Researcher: The target is dCTP deaminase, and the site is a patch of strands with adjoining loops and a short stretch of helix.

Target sequence: MGLKPDAWILRMCRECRMIEPFEERLVRWVDEEMVISYGLSSFGYDIRIADEFKVFSPGKGKLTVVDPKNFDADAFTDFRGGMCIIPPNSFVLARSMEYFHMPQNVMGIVIGKSTYARCGIIVNITPLEPGWEGNLTIEISNTTPLPAKIYAGEGIAQVLFFQGDEVPLVTYADRKGKYQGQRGIVLPRA

Starting minibinder: NPQFDDLMETSLYAIKLGLAQVDPKDLPEFQKVKRDIQRAKDAGSIDSLERVIEKFLKYTKENGDDFMYNWFSAILKQVRIYKRQ

This is the structural model for those sequences.
Amino acid sequence: MGLKPDAWILRMCRECRMIEPFEERLVRWVDEEMVISYGLSSFGYDIRIADEFKVFSPGKGKLTVVDPKNFDADAFTDFRGGMCIIPPNSFVLARSMEYFHMPQNVMGIVIGKSTYARCGIIVNITPLEPGWEGNLTIEISNTTPLPAKIYAGEGIAQVLFFQGDEVPLVTYADRKGKYQGQRGIVLPRA
Amino acid sequence: NPQFDDLMETSLYAIKLGLAQVDPKDLPEFQKVKRDIQRAKDAGSIDSLERVIEKFLKYTKENGDDFMYNWFSAILKQVRIYKRQ
Repeated sequence: MGLKPDAWILRMCRECRMIEPFEERLVRWVDEEMVISYGLSSFGYDIRIADEFKVFSPGKGKLTVVDPKNFDADAFTDFRGGMCIIPPNSFVLARSMEYFHMPQNVMGIVIGKSTYARCGIIVNITPLEPGWEGNLTIEISNTTPLPAKIYAGEGIAQVLFFQGDEVPLVTYADRKGKYQGQRGIVLPRA
Repeated sequence: NPQFDDLMETSLYAIKLGLAQVDPKDLPEFQKVKRDIQRAKDAGSIDSLERVIEKFLKYTKENGDDFMYNWFSAILKQVRIYKRQ
């Protein structure tokens, strides 16, 4: 029980399609170009960011405060492309390329890759709950006073998988989790 | 030159995002800035880009557009670093 290694992750993908698509090795090169790595590692899985983004770019006078209880979706501008620019001191929402089918007794913890973190680009993803399925919504903050680049189709974060000893009494689906089965970028729900 | 191209493309990206969110009364100015950045790119002129950005910074400051002001201020810093090399 506890933190699961590559052999376990591989087995869960073969038997339960836990991660789809799944890359069996850690990829550092594509078509002779270095990429921010993705795929299977010794004790986790490096996920890729898809090519669709919601860029926080509120127009003049449209938003005076960010309120999680009264969030205005019109403050986002949709962008699709192989490279996204996050404005200075702003953020984007994106999604994983991978779709997840979490086992009923497994939780995923996500950590942004150090390549981005060392540039002042903070990746924040909430845990993958036992029994949850969907694409991850990825929150990426540019903490710098400069524009920041995000590379679609390349690594963004690492998922660590922890198996519990028992199945929880109340599953994510039983709680009618508001993000169950999500496939696109899901905005905050008031 | 990769640095030159990056500055032009970043500037075009920024003004395009600004246009998606623009107040209707600011629309003519934002459209003019997009056109002027494109002209600076086509001419290969970093000096033209700098002048366009400086004028736009004055406009955004006077009109209270903090988001676009902050973004183009960051771009202008990079333009000036490029020119000193």

Modeller: Every structure and binding outcome here is a computational prediction, and none comes from an assay.

Researcher: What is the expected affinity change for Y to F at binder position 13?

Modeller: A predicted increase, making this the current lead. In helix 1, tyrosine rests against target F79 and I85 and hydrogen-bonds to the I85 backbone. Phenylalanine loses that bond but keeps the packing and adds target C84, suggesting a preference for a nonpolar ring. Binder E9 also gains a salt bridge to target K149.

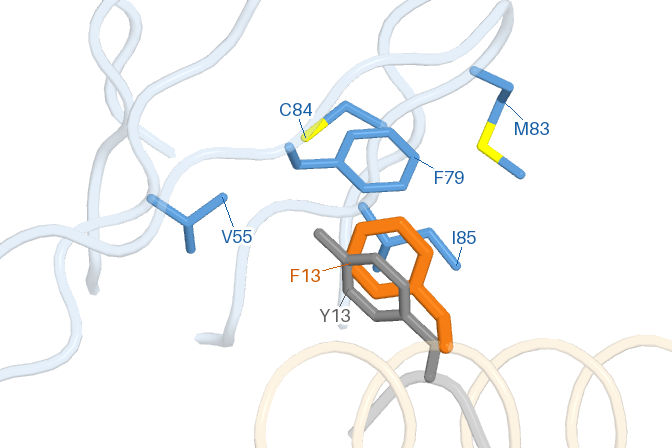
Y to F at position 13, with the old side chain gray, the new one orange, and target residues including F79, C84 and I85 blue. These views use one predicted model apiece and draw its polar contacts as dashes; only those that persist from model to model count as bonds in the text.

Researcher: Evaluate F to W at position 13.

Modeller: Predicted affinity decreases. Tryptophan keeps phenylalanine's partners, reaches target M83 and bonds to the target I85 backbone, while binder E9 loses M83. The larger ring may crowd the patch.

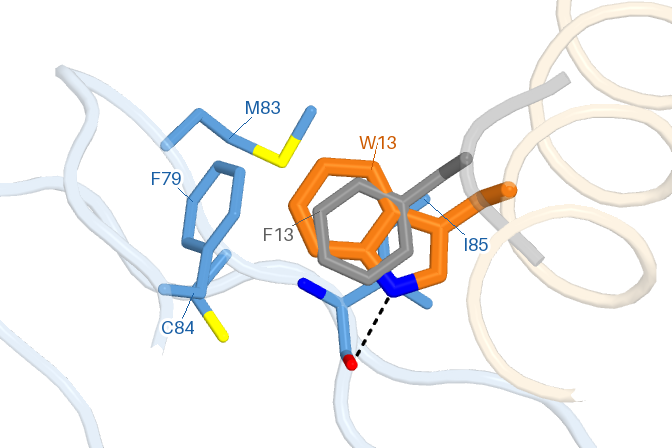
F to W at position 13, beside target F79, M83, C84 and I85.

Researcher: Keep, cut or indifferent: F to L at position 13, Q to M at 21 and D to L at 65?

Modeller: Cut; modelled binding worsens sharply. The mutant cannot be placed reliably, so its contacts are unknown. It gives up the aromatic ring, the amide bonding to target S57 and T77, and the charge pairing with target K60, so no one mutation takes the blame.

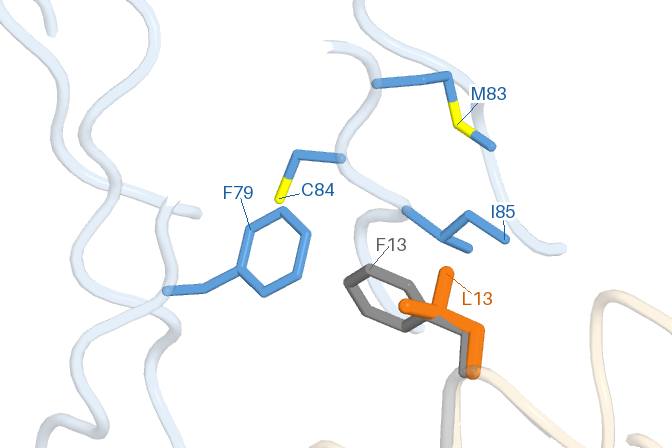
F to L at position 13, overlaid on the earlier pose, with target F79, M83, C84 and I85.

Researcher: Good or bad for binding: L to F at position 17?

Modeller: Very bad, by prediction. This helix 1 leucine sits against target V55 and T77. Phenylalanine keeps both and adds S57, so the contacts don't explain the drop, though the ring may be too bulky.

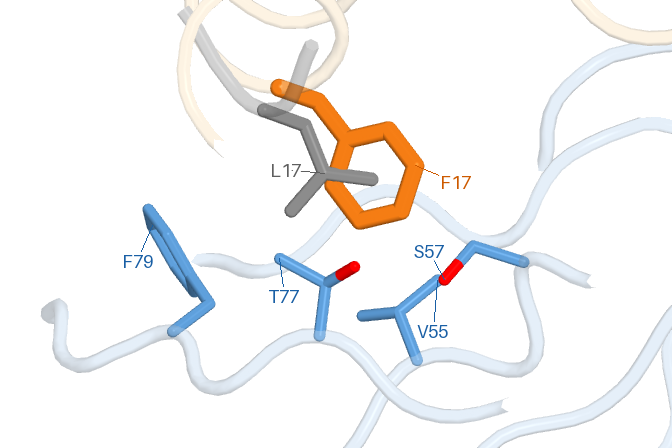
L to F at position 17, with target V55, S57, T77 and F79.

Researcher: How would binding shift with T to S at position 10?

Modeller: It is expected to stay about level, so threonine remains. In helix 1 it leans on target P147, whereas serine, a methyl group smaller, only grazes target I85 and P147.

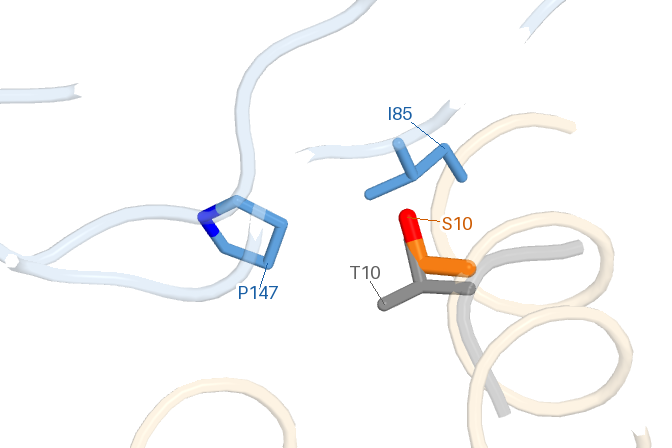
T to S at position 10, near target I85 and P147.

Researcher: What affinity change is expected from F to L at position 13 alone?

Modeller: A predicted decrease. Leucine holds target F79 and I85 but loses C84, the binder shifts, and its E9 parts from target M83 and K149. Hydrophobicity alone seems insufficient without the flat ring.

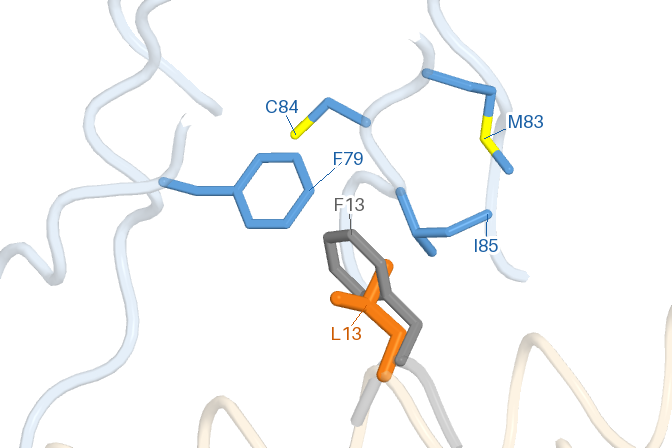
F to L at position 13, beside target F79, M83, C84 and I85.

Researcher: Evaluate V to W at position 22, F to H at 67 and A to I at 74 together.

Modeller: Computed affinity decreases. Loop residue 22 goes from brushing target K60 to making no lasting contact. In helix 4, histidine keeps target S57 but loses P87, while isoleucine settles against target P88, which alanine only skims. Their separate effects are unresolved.

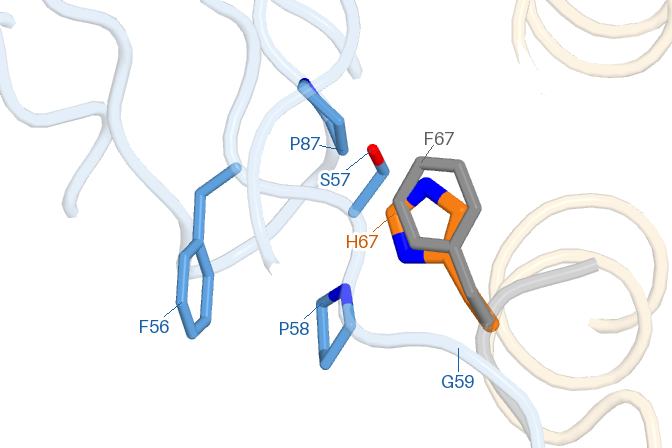
F to H at position 67, with target S57, P58 and P87.

Researcher: Give me a call on F to I at position 67.

Modeller: Cut; predicted binding worsens. Phenylalanine lies against target S57 and P87, but isoleucine merely grazes P58. Aromatic rings stack well on proline, and the shorter, branched chain probably cannot span this surface.

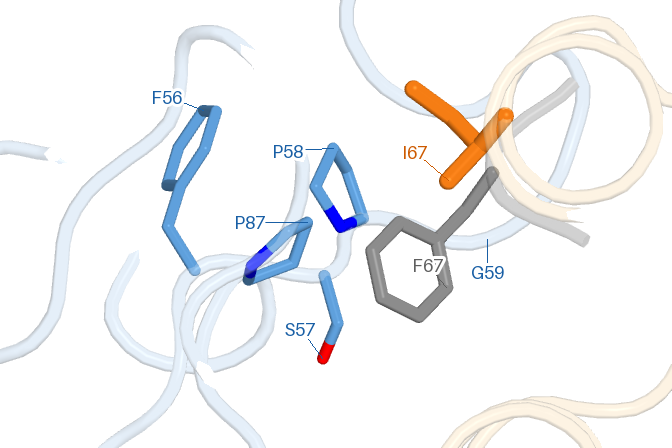
F to I at position 67, with target S57, P58 and P87.

Researcher: Good or bad: F to L at position 13, D to A at 65 and D to H at 66?

Modeller: Very bad for modelled binding, with no dependable bound arrangement. In the current lead, D65 pairs with target K60, and D66 bonds backbone to backbone with target G59. Leucine alone costs less, so replacing one or both aspartates probably adds harm.

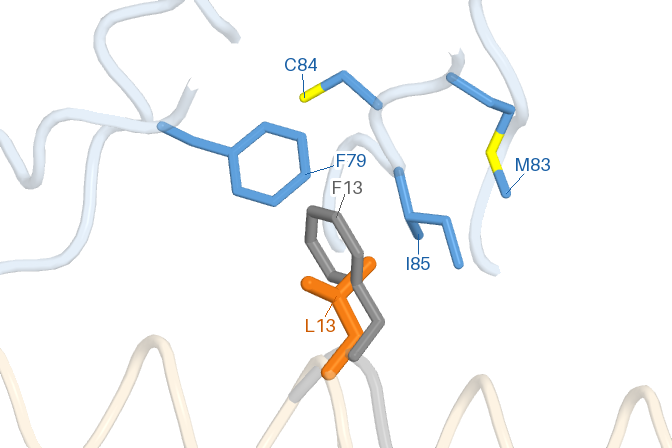
F to L at position 13, near target F79, M83, C84 and I85.

Researcher: How would binding shift if the binder took on K to E at position 25?

Modeller: No real shift is predicted, so lysine stays. It has no stable partner from its place in helix 2, and glutamate only brushes target K60, perhaps too loosely for the opposite charges to matter.

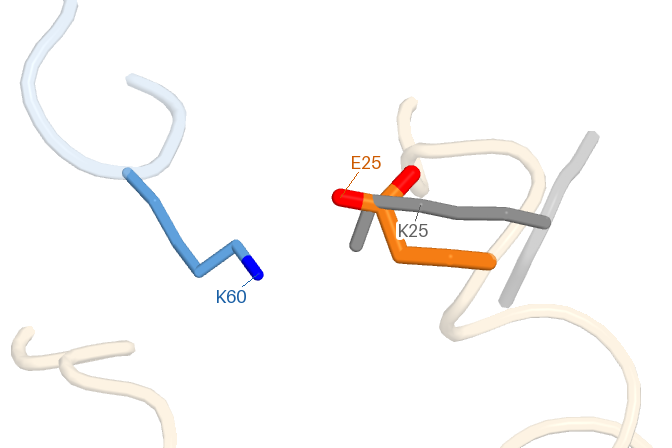
K to E at position 25, near target K60.

Researcher: What is the expected affinity change for Q to K at position 21?

Modeller: A computed increase, and this mutant becomes the current lead. The helix 1 glutamine hydrogen-bonds to target S57 and T77. Lysine instead lies along T77, bonds to the backbone of target D74 and F76, and forms a salt bridge with D74. Its long chain plausibly delivers a positive charge to these oxygens.

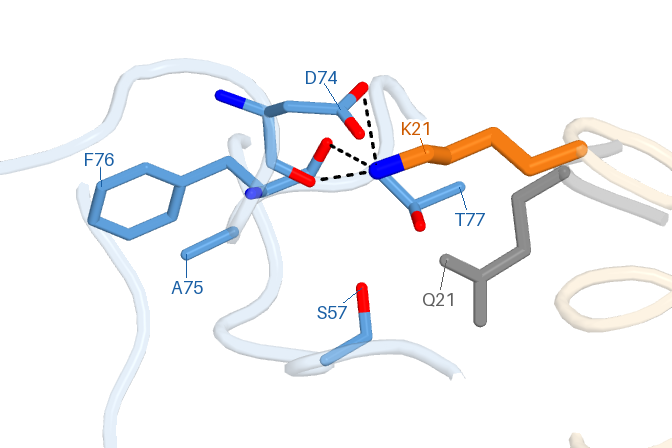
Q to K at position 21, with target S57, D74, F76 and T77.

Researcher: Evaluate F to Q at position 13.

Modeller: Predicted affinity falls steeply. Glutamine still meets target F79 and I85 and bonds to the backbone of M83 and I85, but loses C84. Binder E9 also loses target M83 and K149. Hydrogen bonds apparently cannot replace a buried ring here.

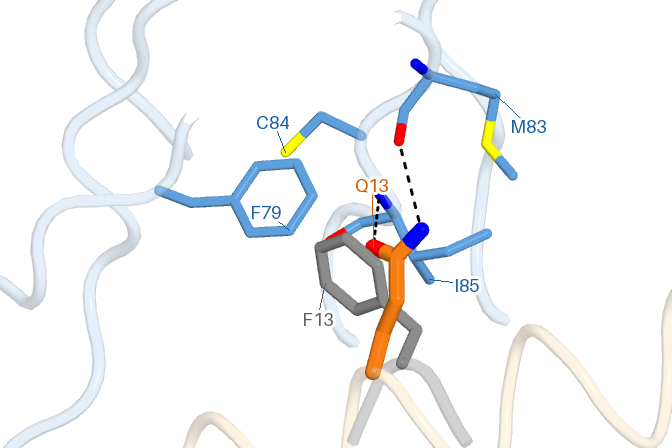
F to Q at position 13, beside target F79, M83, C84 and I85.

Researcher: Your call on T to S at position 10, K to Q at 21 and W to L at 71?

Modeller: Cut; modelled binding is far worse. Serine loses target P147, and glutamine trades lysine's bonds to target D74 and F76 for S57 and T77. In helix 4, leucine touches target P87 as tryptophan does. Earlier mutants implicate the lost lysine more than the serine, while leucine's share is unknown.

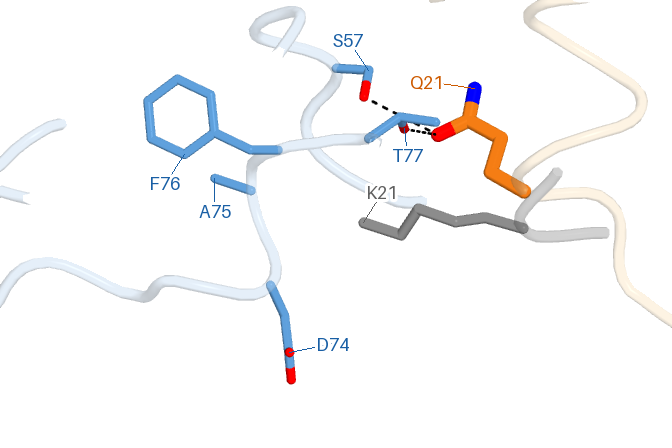
K to Q at position 21, with target S57, D74, F76 and T77.

Researcher: Good or bad for binding: D to E at position 6?

Modeller: Bad, as predicted here. Either acid in helix 1 forms a salt bridge with target K149, and binder W71 gains target P88, so the contacts leave the loss unexplained.

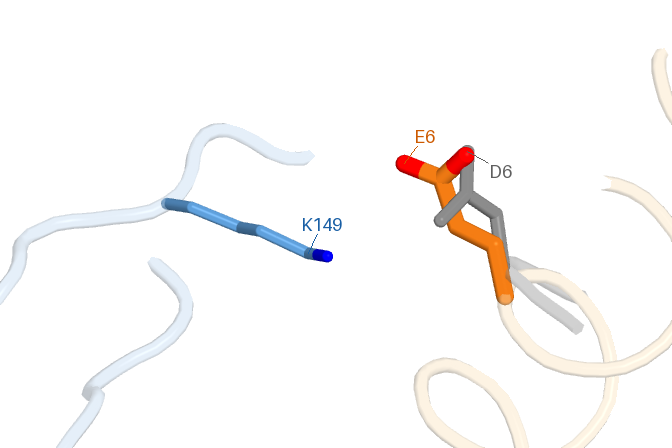
D to E at position 6, near target K149.

Researcher: How would binding shift with D to E at position 6, T to V at 10 and A to N at 20?

Modeller: It is predicted to strengthen, and all three join the current lead. Valine swaps threonine's hydroxyl for a methyl and contacts target I85 as well as P147. Alanine only skims target T77, whereas asparagine bonds to the target D78 backbone. Binder residues 6 and 21 lose their salt bridges. Since glutamate alone hurts, the gain probably comes from valine, asparagine or both.

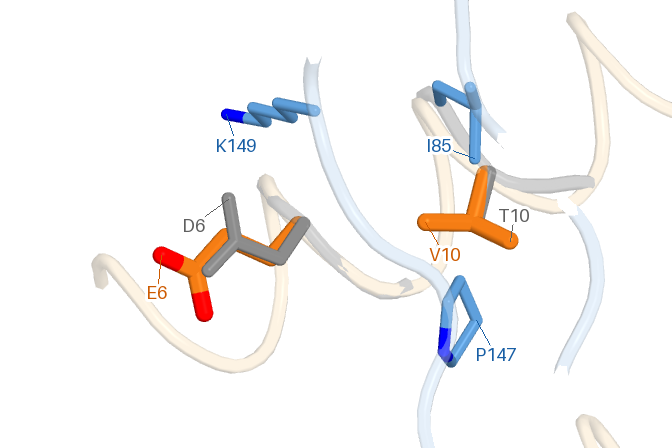
T to V at position 10 and D to E at position 6, with target I85, P147 and K149.

Researcher: Which design is best overall?

Modeller: That last mutant, carrying E6, V10, F13, N20 and K21. It is predicted to bind far better than the start, with a confidently modelled interface.

Final sequence: NPQFDELMEVSLFAIKLGLNKVDPKDLPEFQKVKRDIQRAKDAGSIDSLERVIEKFLKYTKENGDDFMYNWFSAILKQVRIYKRQ

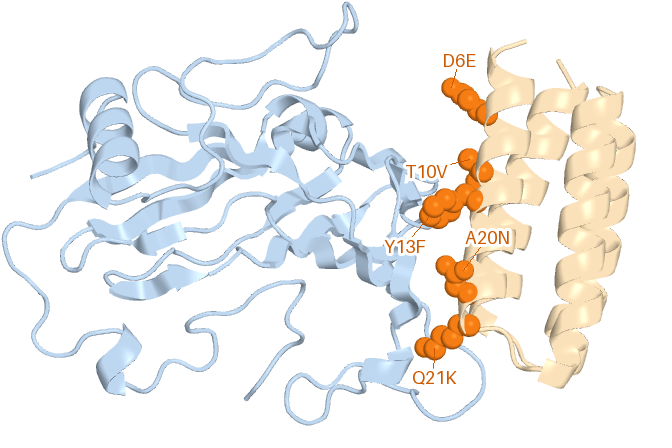
The final complex, with the target pale blue, the binder pale orange and side chains that differ from the start as orange spheres.

Researcher: What does this target want from a binder?

Modeller: The predictions favor a nonpolar face on helix 1, with phenylalanine at 13 against target F79, C84 and I85, and leucine at 17 against target V55 and T77. They also favor lysine at 21, reaching the backbone of target D74 and F76, and phenylalanine at 67, across target S57 and P87. Valine at 10 and asparagine at 20 are supported only in combination, and binder D65 and W71 may matter but are never changed alone. The predictions argue against a larger, smaller or more polar residue at 13, phenylalanine at 17 and isoleucine at 67, even where the swap adds contacts.